# Editing a minibinder against a bacterial DUF6504 domain-containing protein

Target sequence: MTRLWTAGQEIRVQRDAHGKLLKFTWQGRTHPIQKVRQRWQVDADWWSEEGRVFREYFAVTTTDGLLCVLYFDFLDEQWYIAKCYD

Starting binder, 93 residues: GNSILRKIRVRFFDEDGREYIFEVFFFGNGVIEVRMYPENVSEEIVESFLERLKFFFEMEFGEEEEEEEEDFDYEEFLRQLRRFLYRRLRRNQ

Backbone model:
Amino acid sequence: MTRLWTAGQEIRVQRDAHGKLLKFTWQGRTHPIQKVRQRWQVDADWWSEEGRVFREYFAVTTTDGLLCVLYFDFLDEQWYIAKCYD
Amino acid sequence: GNSILRKIRVRFFDEDGREYIFEVFFFGNGVIEVRMYPENVSEEIVESFLERLKFFFEMEFGEEEEEEEEDFDYEEFLRQLRRFLYRRLRRNQ
Repeated sequence: MTRLWTAGQEIRVQRDAHGKLLKFTWQGRTHPIQKVRQRWQVDADWWSEEGRVFREYFAVTTTDGLLCVLYFDFLDEQWYIAKCYD
Repeated sequence: GNSILRKIRVRFFDEDGREYIFEVFFFGNGVIEVRMYPENVSEEIVESFLERLKFFFEMEFGEEEEEEEEDFDYEEFLRQLRRFLYRRLRRNQ
């Protein structure tokens, strides 16, 4: 029996001096962020004592037509893309 | 509680920037406790919380839910949580 967990793909996010999300780079392409539609945090200790999740999610639209959910992982201080809707 | 405690805390904002925090605690005896900050919230806010929690579970479990007896049935959990929250909404309003 095998179950595969796929972590989000690591991305690079650029912010302005006030912390506003400007753009992100994913798979070699840069996507300027048009709007942050939603923002939320999840702090979960759900399935194992070592399985803590502490993330801040951002549902964003980009000027090149994407709708994506990005997150910052507070535990490793890295940015990820969790989902991109077509 | 006499067993391992699990918890989920979700923090989000409405369109006016007002903050909401939901904490869900799970006890080994099957009891679920929910704390809300603020304590009185609208139906819209309850639905917003449930939507975000559903997204989290779908990302963690949904694409790899092929072995039923080993995975947490989050869809049933969400249905039970929804019923619990709606009962609480009616009692507090």

The site on this DUF6504 protein is mostly β-sheet. The binder's first strand pairs with the target's backbone at Q41, D43 and D45. Its first helix lies across target W40, V42, A44, V53, Y57 and V69, and several of its side chains gather around the target's loop tryptophans, W46 and W47.

All structures and binding effects here come from computation, not measurement. Each design is built from, and compared with, the best one so far, called the parent. Edits are always to the binder, and target residues are marked as such.

## R to Q at position 9, F to R at 55, F to L at 72

In the parent, R9 makes a backbone hydrogen bond to target D43, F55 rests on target W40, Y57 and V69, and F72 touches target W46. The predicted outcome for binding is a steep decline, so the parent stays.

Q9 keeps the backbone bond, while L72 loses contact. The arginine at 55 hydrogen-bonds to target Q38 and still meets W40, but leaves Y57 and V69. A charge probably suits this hydrophobic patch poorly, though the edits are not separated.

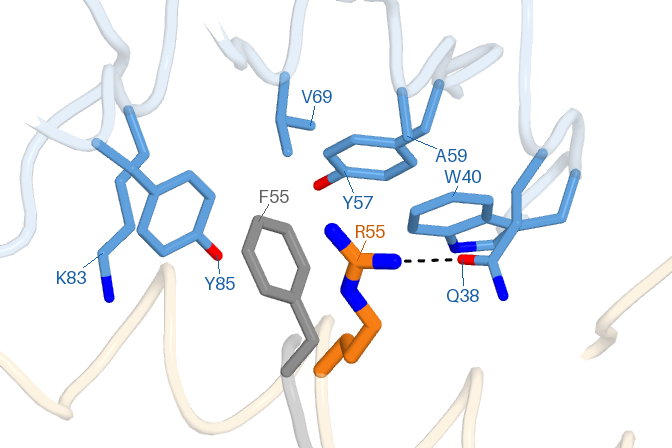
F to R at position 55 near target Q38, W40, Y57 and V69, with the old side chain gray, the new one orange and the target blue. The close-ups each come from a single predicted structure, whose polar contacts are dashed; the text goes by what most predictions agree on, which may be fewer bonds.

## F to L at position 57, E to F at 60, E to R at 64

Binder F57 leans on target W46. E60 lies against target W5 and W47 and forms a salt bridge with target R55, while E64 has no lasting contact. By the model's reckoning, this design is a weaker binder than the parent, and it is discarded.

L57 loses contact, F60 meets target W5 and W46, and R64 reaches target L4. These gains may not repay the lost salt bridge and the lost packing on target W47.

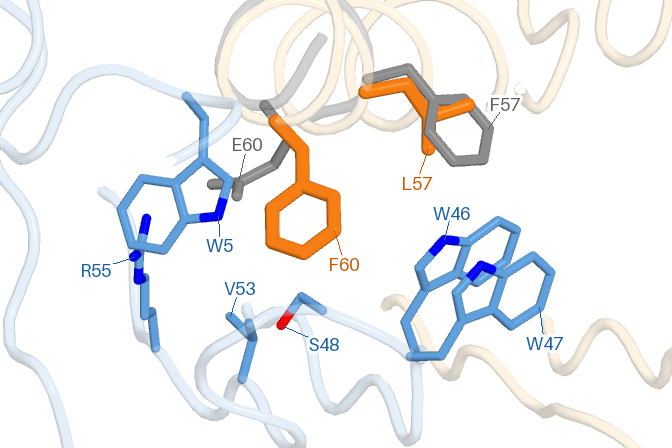
E to F at position 60 and F to L at 57, with target W5, W46, W47 and R55.

## F to A at position 26

F26, on the binder's second strand, presses against target W46. The design is predicted to bring no gain and no loss, and the parent stays.

A26 is too short to keep the contact, which suggests that the ring contributes little on balance.

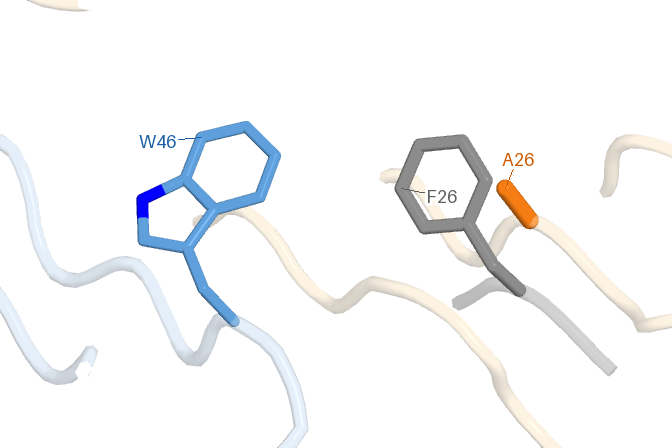
F to A at position 26, beside target W46.

## F to L at position 55

The ring of binder F55 spans target W40, Y57 and V69. Against the parent, the computed binding outcome is a loss, so the edit is dropped.

L55 holds target W40 and V69 but not Y57, which binder M59 now touches. Leucine is still hydrophobic, but probably covers this broad patch less well than a flat ring.

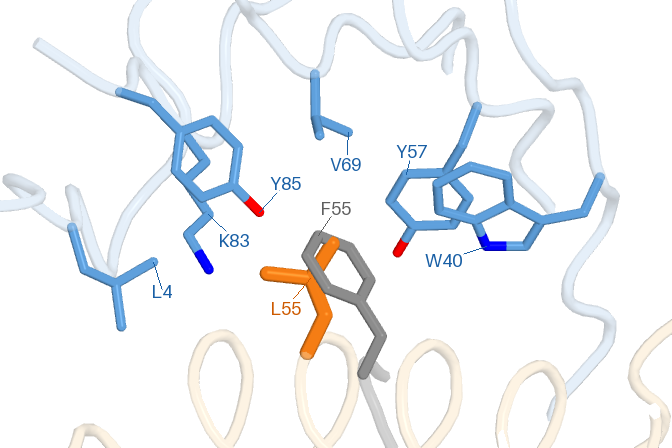
F to L at position 55, among target W40, Y57, V69 and K83.

## F to V at position 26

This edit replaces the ring beside target W46 with a branched side chain. It is predicted to favor binding, and the design becomes the parent.

V26 still touches target W46, and binder I8 gains contact with target V42. Valine suits β-strands and may let the sheet settle closer while keeping a contact that alanine cannot reach.

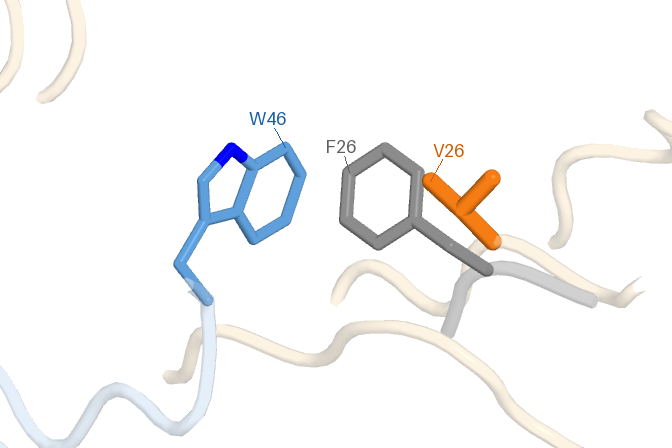
F to V at position 26, beside target W46.

## F to Y at position 84

F84, in the binder's third helix, has no steady hold on the target. In the modelled complex, this design binds about as favorably as the parent and is not adopted.

Y84 also makes no lasting contact, so its hydroxyl seems to have nothing to offer the interface.

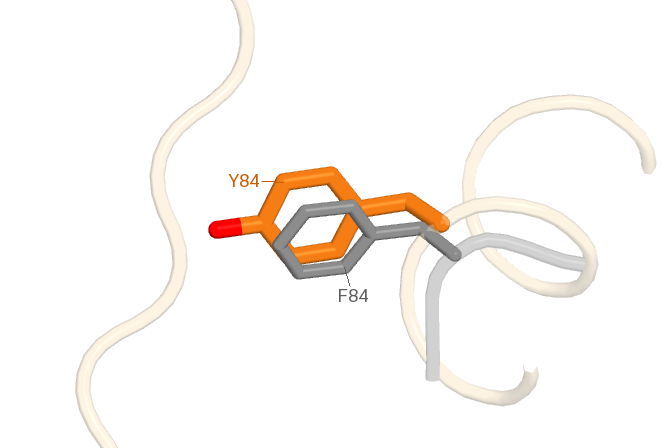
F to Y at position 84, with no target residue near enough to draw.

## F to L at position 13, F to E at 56, E to H at 60

Binder F13 touches target R39, and F56 sits among target V42, A44, W47 and V53. E60 touches target W47 and pairs with target R55. The predicted outcome is essentially no change, and the parent stays.

L13 only grazes its old partner. E56 retains some packing, takes over the salt bridge to target R55 and hydrogen-bonds to target Y57, while H60 hydrogen-bonds to target W47. These polar contacts plausibly make up for the missing ring.

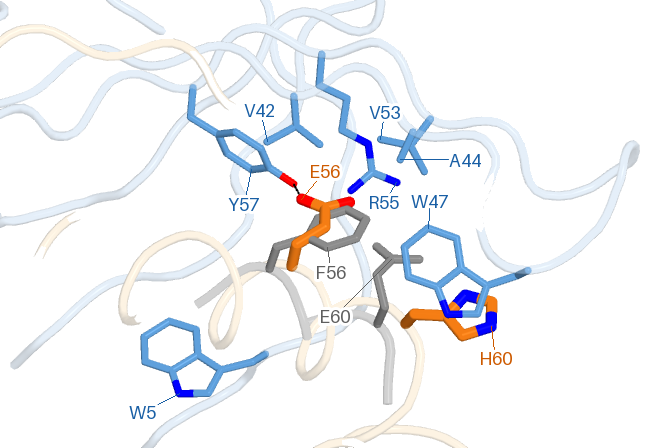
F to E at position 56 and E to H at 60, with target V42, W47, R55 and Y57.

## F to G at position 56, E to L at 58, E to D at 66

Binder F56 fills the hollow by target V42, A44, W47 and V53. E58 brushes target W5, and E66 has no steady partner. The model rates this design a much weaker binder than the parent, and it is dropped.

The binder shifts, G56 barely reaches the target, and neither L58 nor D66 holds a contact. Glycine is the likeliest cause, since it leaves the hollow empty and tends to destabilize helices, but it is not tested alone.

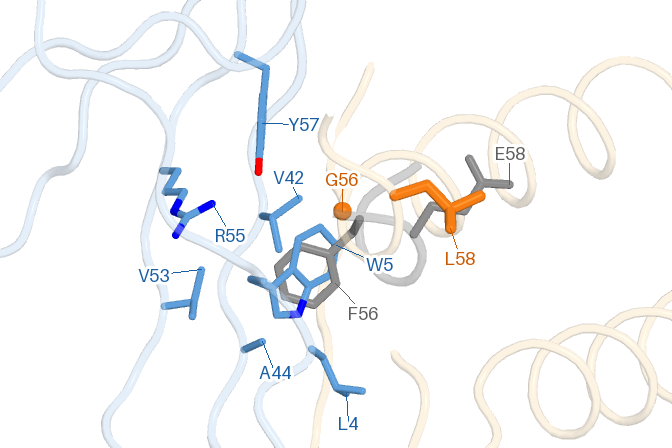
F to G at position 56 and E to L at 58, near target L4, W5, V42, A44 and V53.

## F to L at position 55, with V26 present

In the valine-bearing parent, binder F55 still covers target W40, Y57 and V69. The design is predicted to bind worse and is dropped.

L55 now keeps only target W40. The same result in both backgrounds supports the idea that this patch prefers the larger ring.

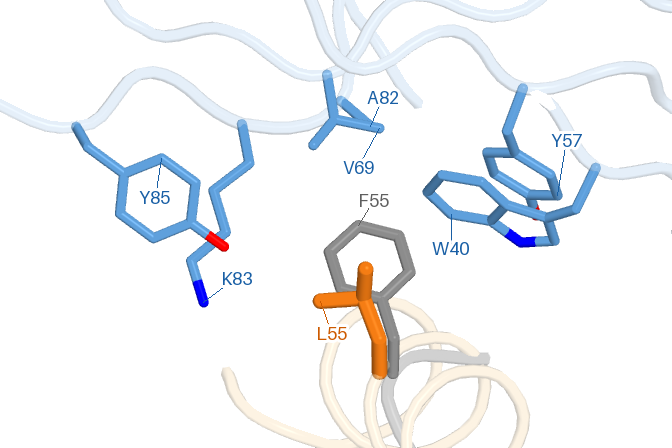
F to L at position 55, with target W40, Y57, V69, A82 and K83.

## R to W at position 11, V to G at 26, F to W at 56

Binder R11 pairs through its backbone with target Q41 and lies against it. V26 touches target W46, and F56 occupies its hollow by target V42. The computed outcome is a large loss in binding, so the parent stays.

W11 preserves the old contacts, G26 loses contact, and W56 trades target W47 for W46. Glycine may weaken the sheet, or tryptophan may crowd the hollow, but the modest contact changes do not explain so large a loss.

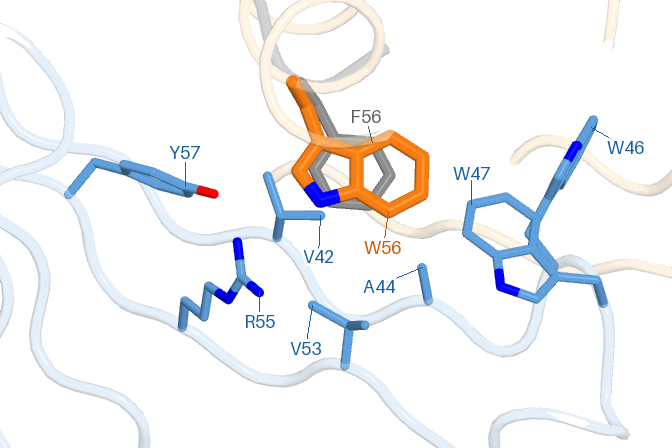
F to W at position 56, among target V42, A44, W46, W47 and V53.

## F to Y at position 12, F to R at 56, F to D at 57

Binder F12 rests on target W40, F56 on the hollow by target V42 and V53, and F57 on target W46. Together, these edits are predicted to disfavor binding strongly, and none is kept.

The binder moves. Y12 only skims target W40, R56 leaves the hollow to graze target R3 and L4, and D57 lands on target T6 and A82. Putting charges in place of neighboring rings probably disrupts the helix's hydrophobic face. Unlike glutamate, arginine at 56 also cannot pair with target R55.

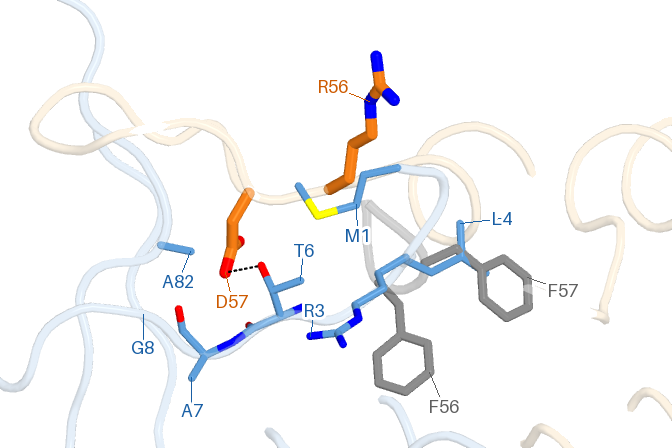
F to R at position 56 and F to D at 57 near target R3, L4, T6 and A82, with the old binder laid onto the new pose.

## K to A at position 7, F to V at 12, R to A at 52

Binder K7 makes a backbone hydrogen bond with target D45, while F12 and R52 both lie on target W40. In the modelled complex, this design binds more favorably than the parent and takes its place.

The pose shifts. A7 keeps the backbone pairing, adds a hydrogen bond to target D45 and tucks against target W46 and W47. A52 still touches target W40, though V12 hardly does. Binder I4 gains target W47, and R6 forms a salt bridge with target D45. Smaller side chains may allow a closer fit, but no single edit can be credited.

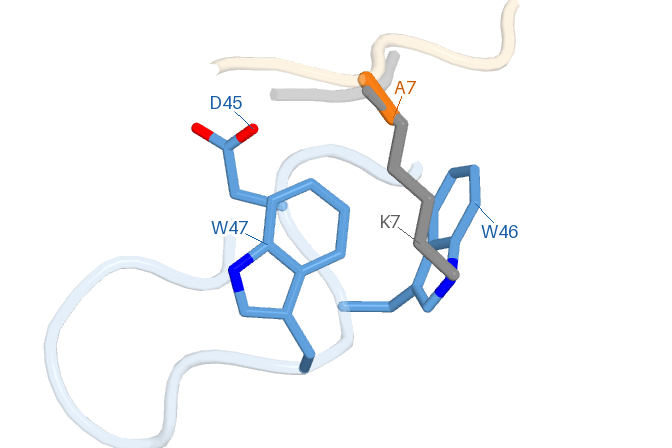
K to A at position 7, beside target D45, W46 and W47.

## G to N at position 17

Binder G17 has no steady target contact. The predicted outcome for binding is no real change, and the parent stays.

N17 hydrogen-bonds to target R39. Such a bond at the rim probably does little more than replace one with water.

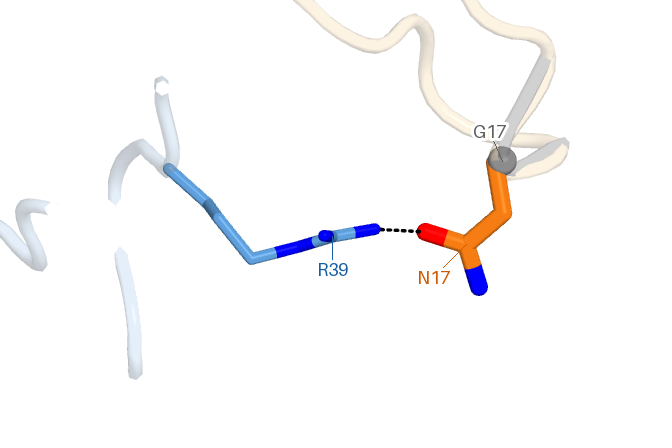
G to N at position 17, beside target R39.

## E to V at position 58

In this parent, binder E58 forms a salt bridge with target K83. By the model's reckoning, the design binds about as well as the parent, so it is not adopted.

V58 gives up the bridge and touches target L4. The two contacts may be of similar, modest value.

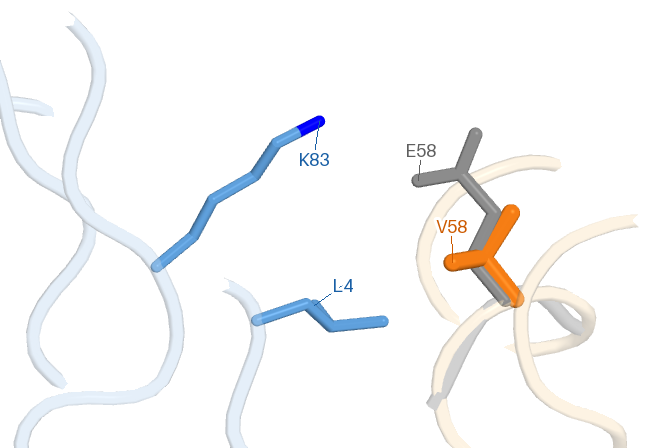
E to V at position 58, with target L4 and K83.

## L to M at position 5

Binder L5 only brushes target D45 and W47. The prediction is neither gain nor loss, and the parent stays.

M5 is just as peripheral, which likely explains the result, although binder R6 loses its packing on target D45.

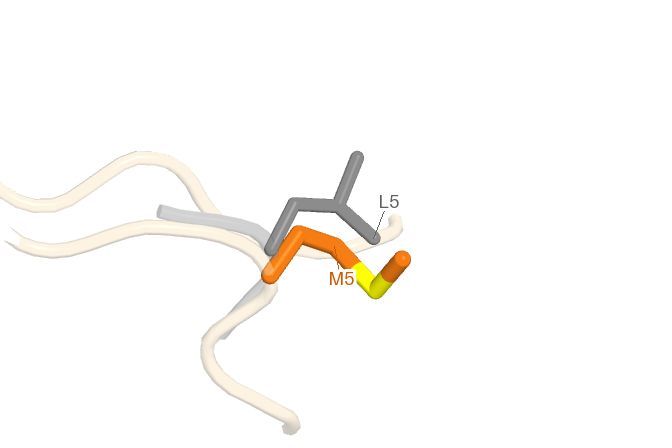
L to M at position 5, with no target residue near enough to draw.

## I to F at position 32, S to T at 48, F to L at 55

Binder I32 and S48 have no lasting contacts, while F55 now spans target W40, Y57, V69, A82 and K83. The computed binding outcome is a wash, and the edits are not kept.

F32 finds no partner, and L55 keeps only target Y57 and V69. T48 hydrogen-bonds to target Q38, and binder F13 gains a backbone bond to target R39. These additions, or this parent's different pose, may offset leucine's earlier cost.

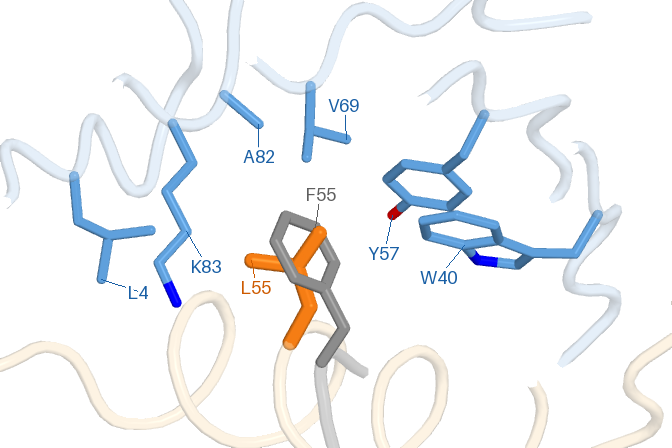
F to L at position 55, among target W40, Y57, V69, A82 and K83.

## L to F at position 5, A to E at 7, F to Y at 25

Binder L5 skims the target loop, A7 fits against target D45, W46 and W47, and F25 touches target W46. The combination is predicted to disfavor binding and is dropped.

F5 stays marginal, Y25 loses contact, and E7 retains only the backbone pairing. Glutamate beside the acidic target D45 is a plausible cause, though it is not isolated.

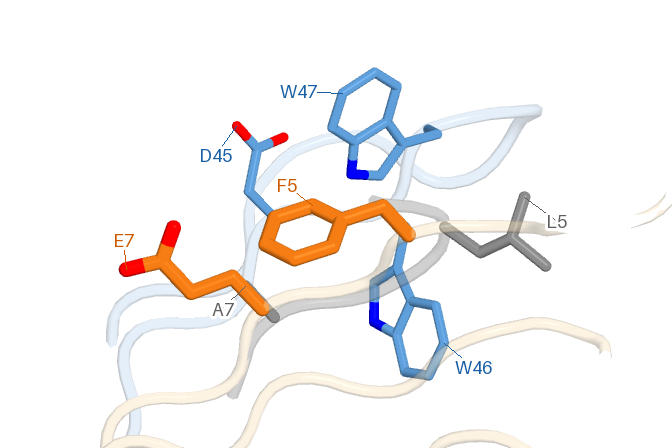
A to E at position 7 and L to F at 5, with target D45, W46 and W47.

## I to L at position 4, R to N at 6, E to L at 58

Binder I4 touches target W47, while R6 and E58 form salt bridges with target D45 and K83, respectively. In the modelled complex, this design binds less favorably, so the parent stays.

Position 4 loses contact, N6 moves to target W46, and L58 meets target L4. Binder A7 also loses part of its hold. Since valine at 58 is tolerated, the loosened grip on the target loop is the likelier cause.

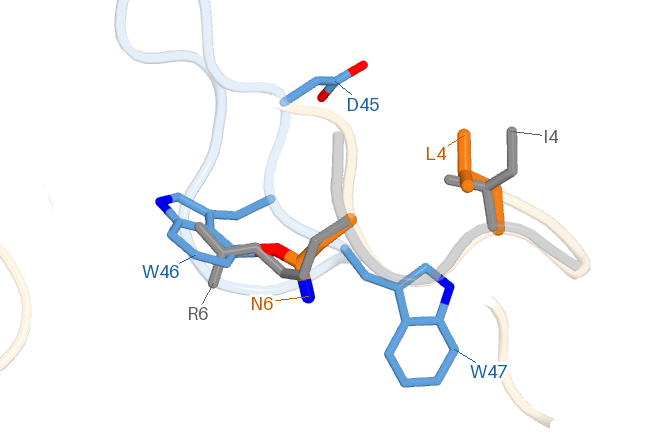
R to N at position 6 and I to L at 4, with target D45, W46 and W47.

## L to R at position 5, F to L at 25, E to S at 58

Binder L5 grazes target D45 and W47, F25 touches target W46, and E58 pairs with target K83. The predicted outcome is no appreciable change, and the parent stays.

R5 remains peripheral, L25 loses contact, and S58 barely reaches target L4 and T6. Neither the ring at 25 nor the salt bridge at 58 appears essential.

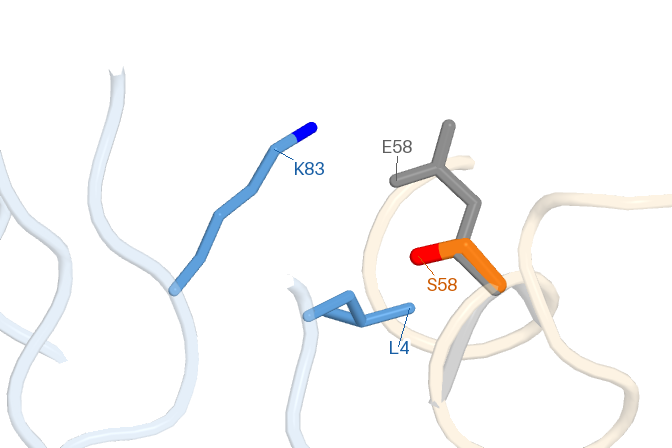
E to S at position 58, near target L4 and K83.

## The best design and what the target wants

The best design carries F to V at position 26, K to A at 7, F to V at 12 and R to A at 52. It is predicted to bind far better than the starting binder, with a confidently modelled interface.

Final sequence: GNSILRAIRVRVFDEDGREYIFEVFVFGNGVIEVRMYPENVSEEIVESFLEALKFFFEMEFGEEEEEEEEDFDYEEFLRQLRRFLYRRLRRNQ

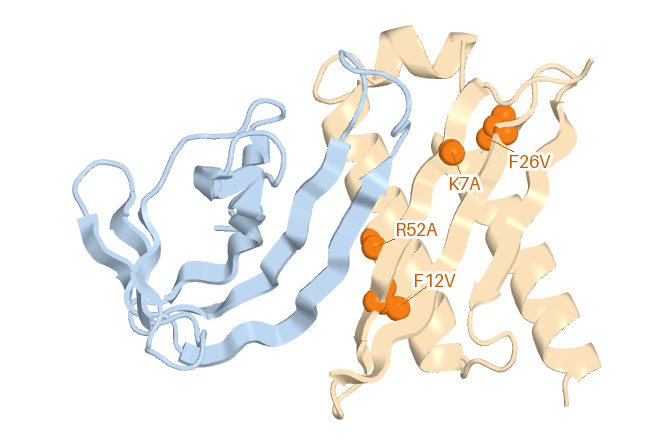
The whole final complex, with the target pale blue, the binder pale orange and side chains that differ from the start as orange spheres.

The predictions favor a binder strand whose positions 7, 9 and 11 pair with the backbone of target D45, D43 and Q41. Around the target loop, they favor I4 against W47, R6 paired with D45, and a small side chain at 7. Valine is the best residue tried at binder position 26, and the smaller V12 and A52 are favored as a set with A7.

On the helix, the predictions favor phenylalanine at 55, covering target W40, Y57 and V69, and at 56, filling the hollow by target V42, A44 and V53. Glutamate at 56 is tolerated in a combination where it finds polar partners. Binder positions 5, 17, 58 and 84 show little preference in single edits.

Leucine alone at 55 is best avoided. On the weaker evidence of combined edits, so are arginine at 55, glycine, arginine or tryptophan at 56, glycine at 26, glutamate at 7, and changes that loosen the hold on the target's D45 to W47 loop.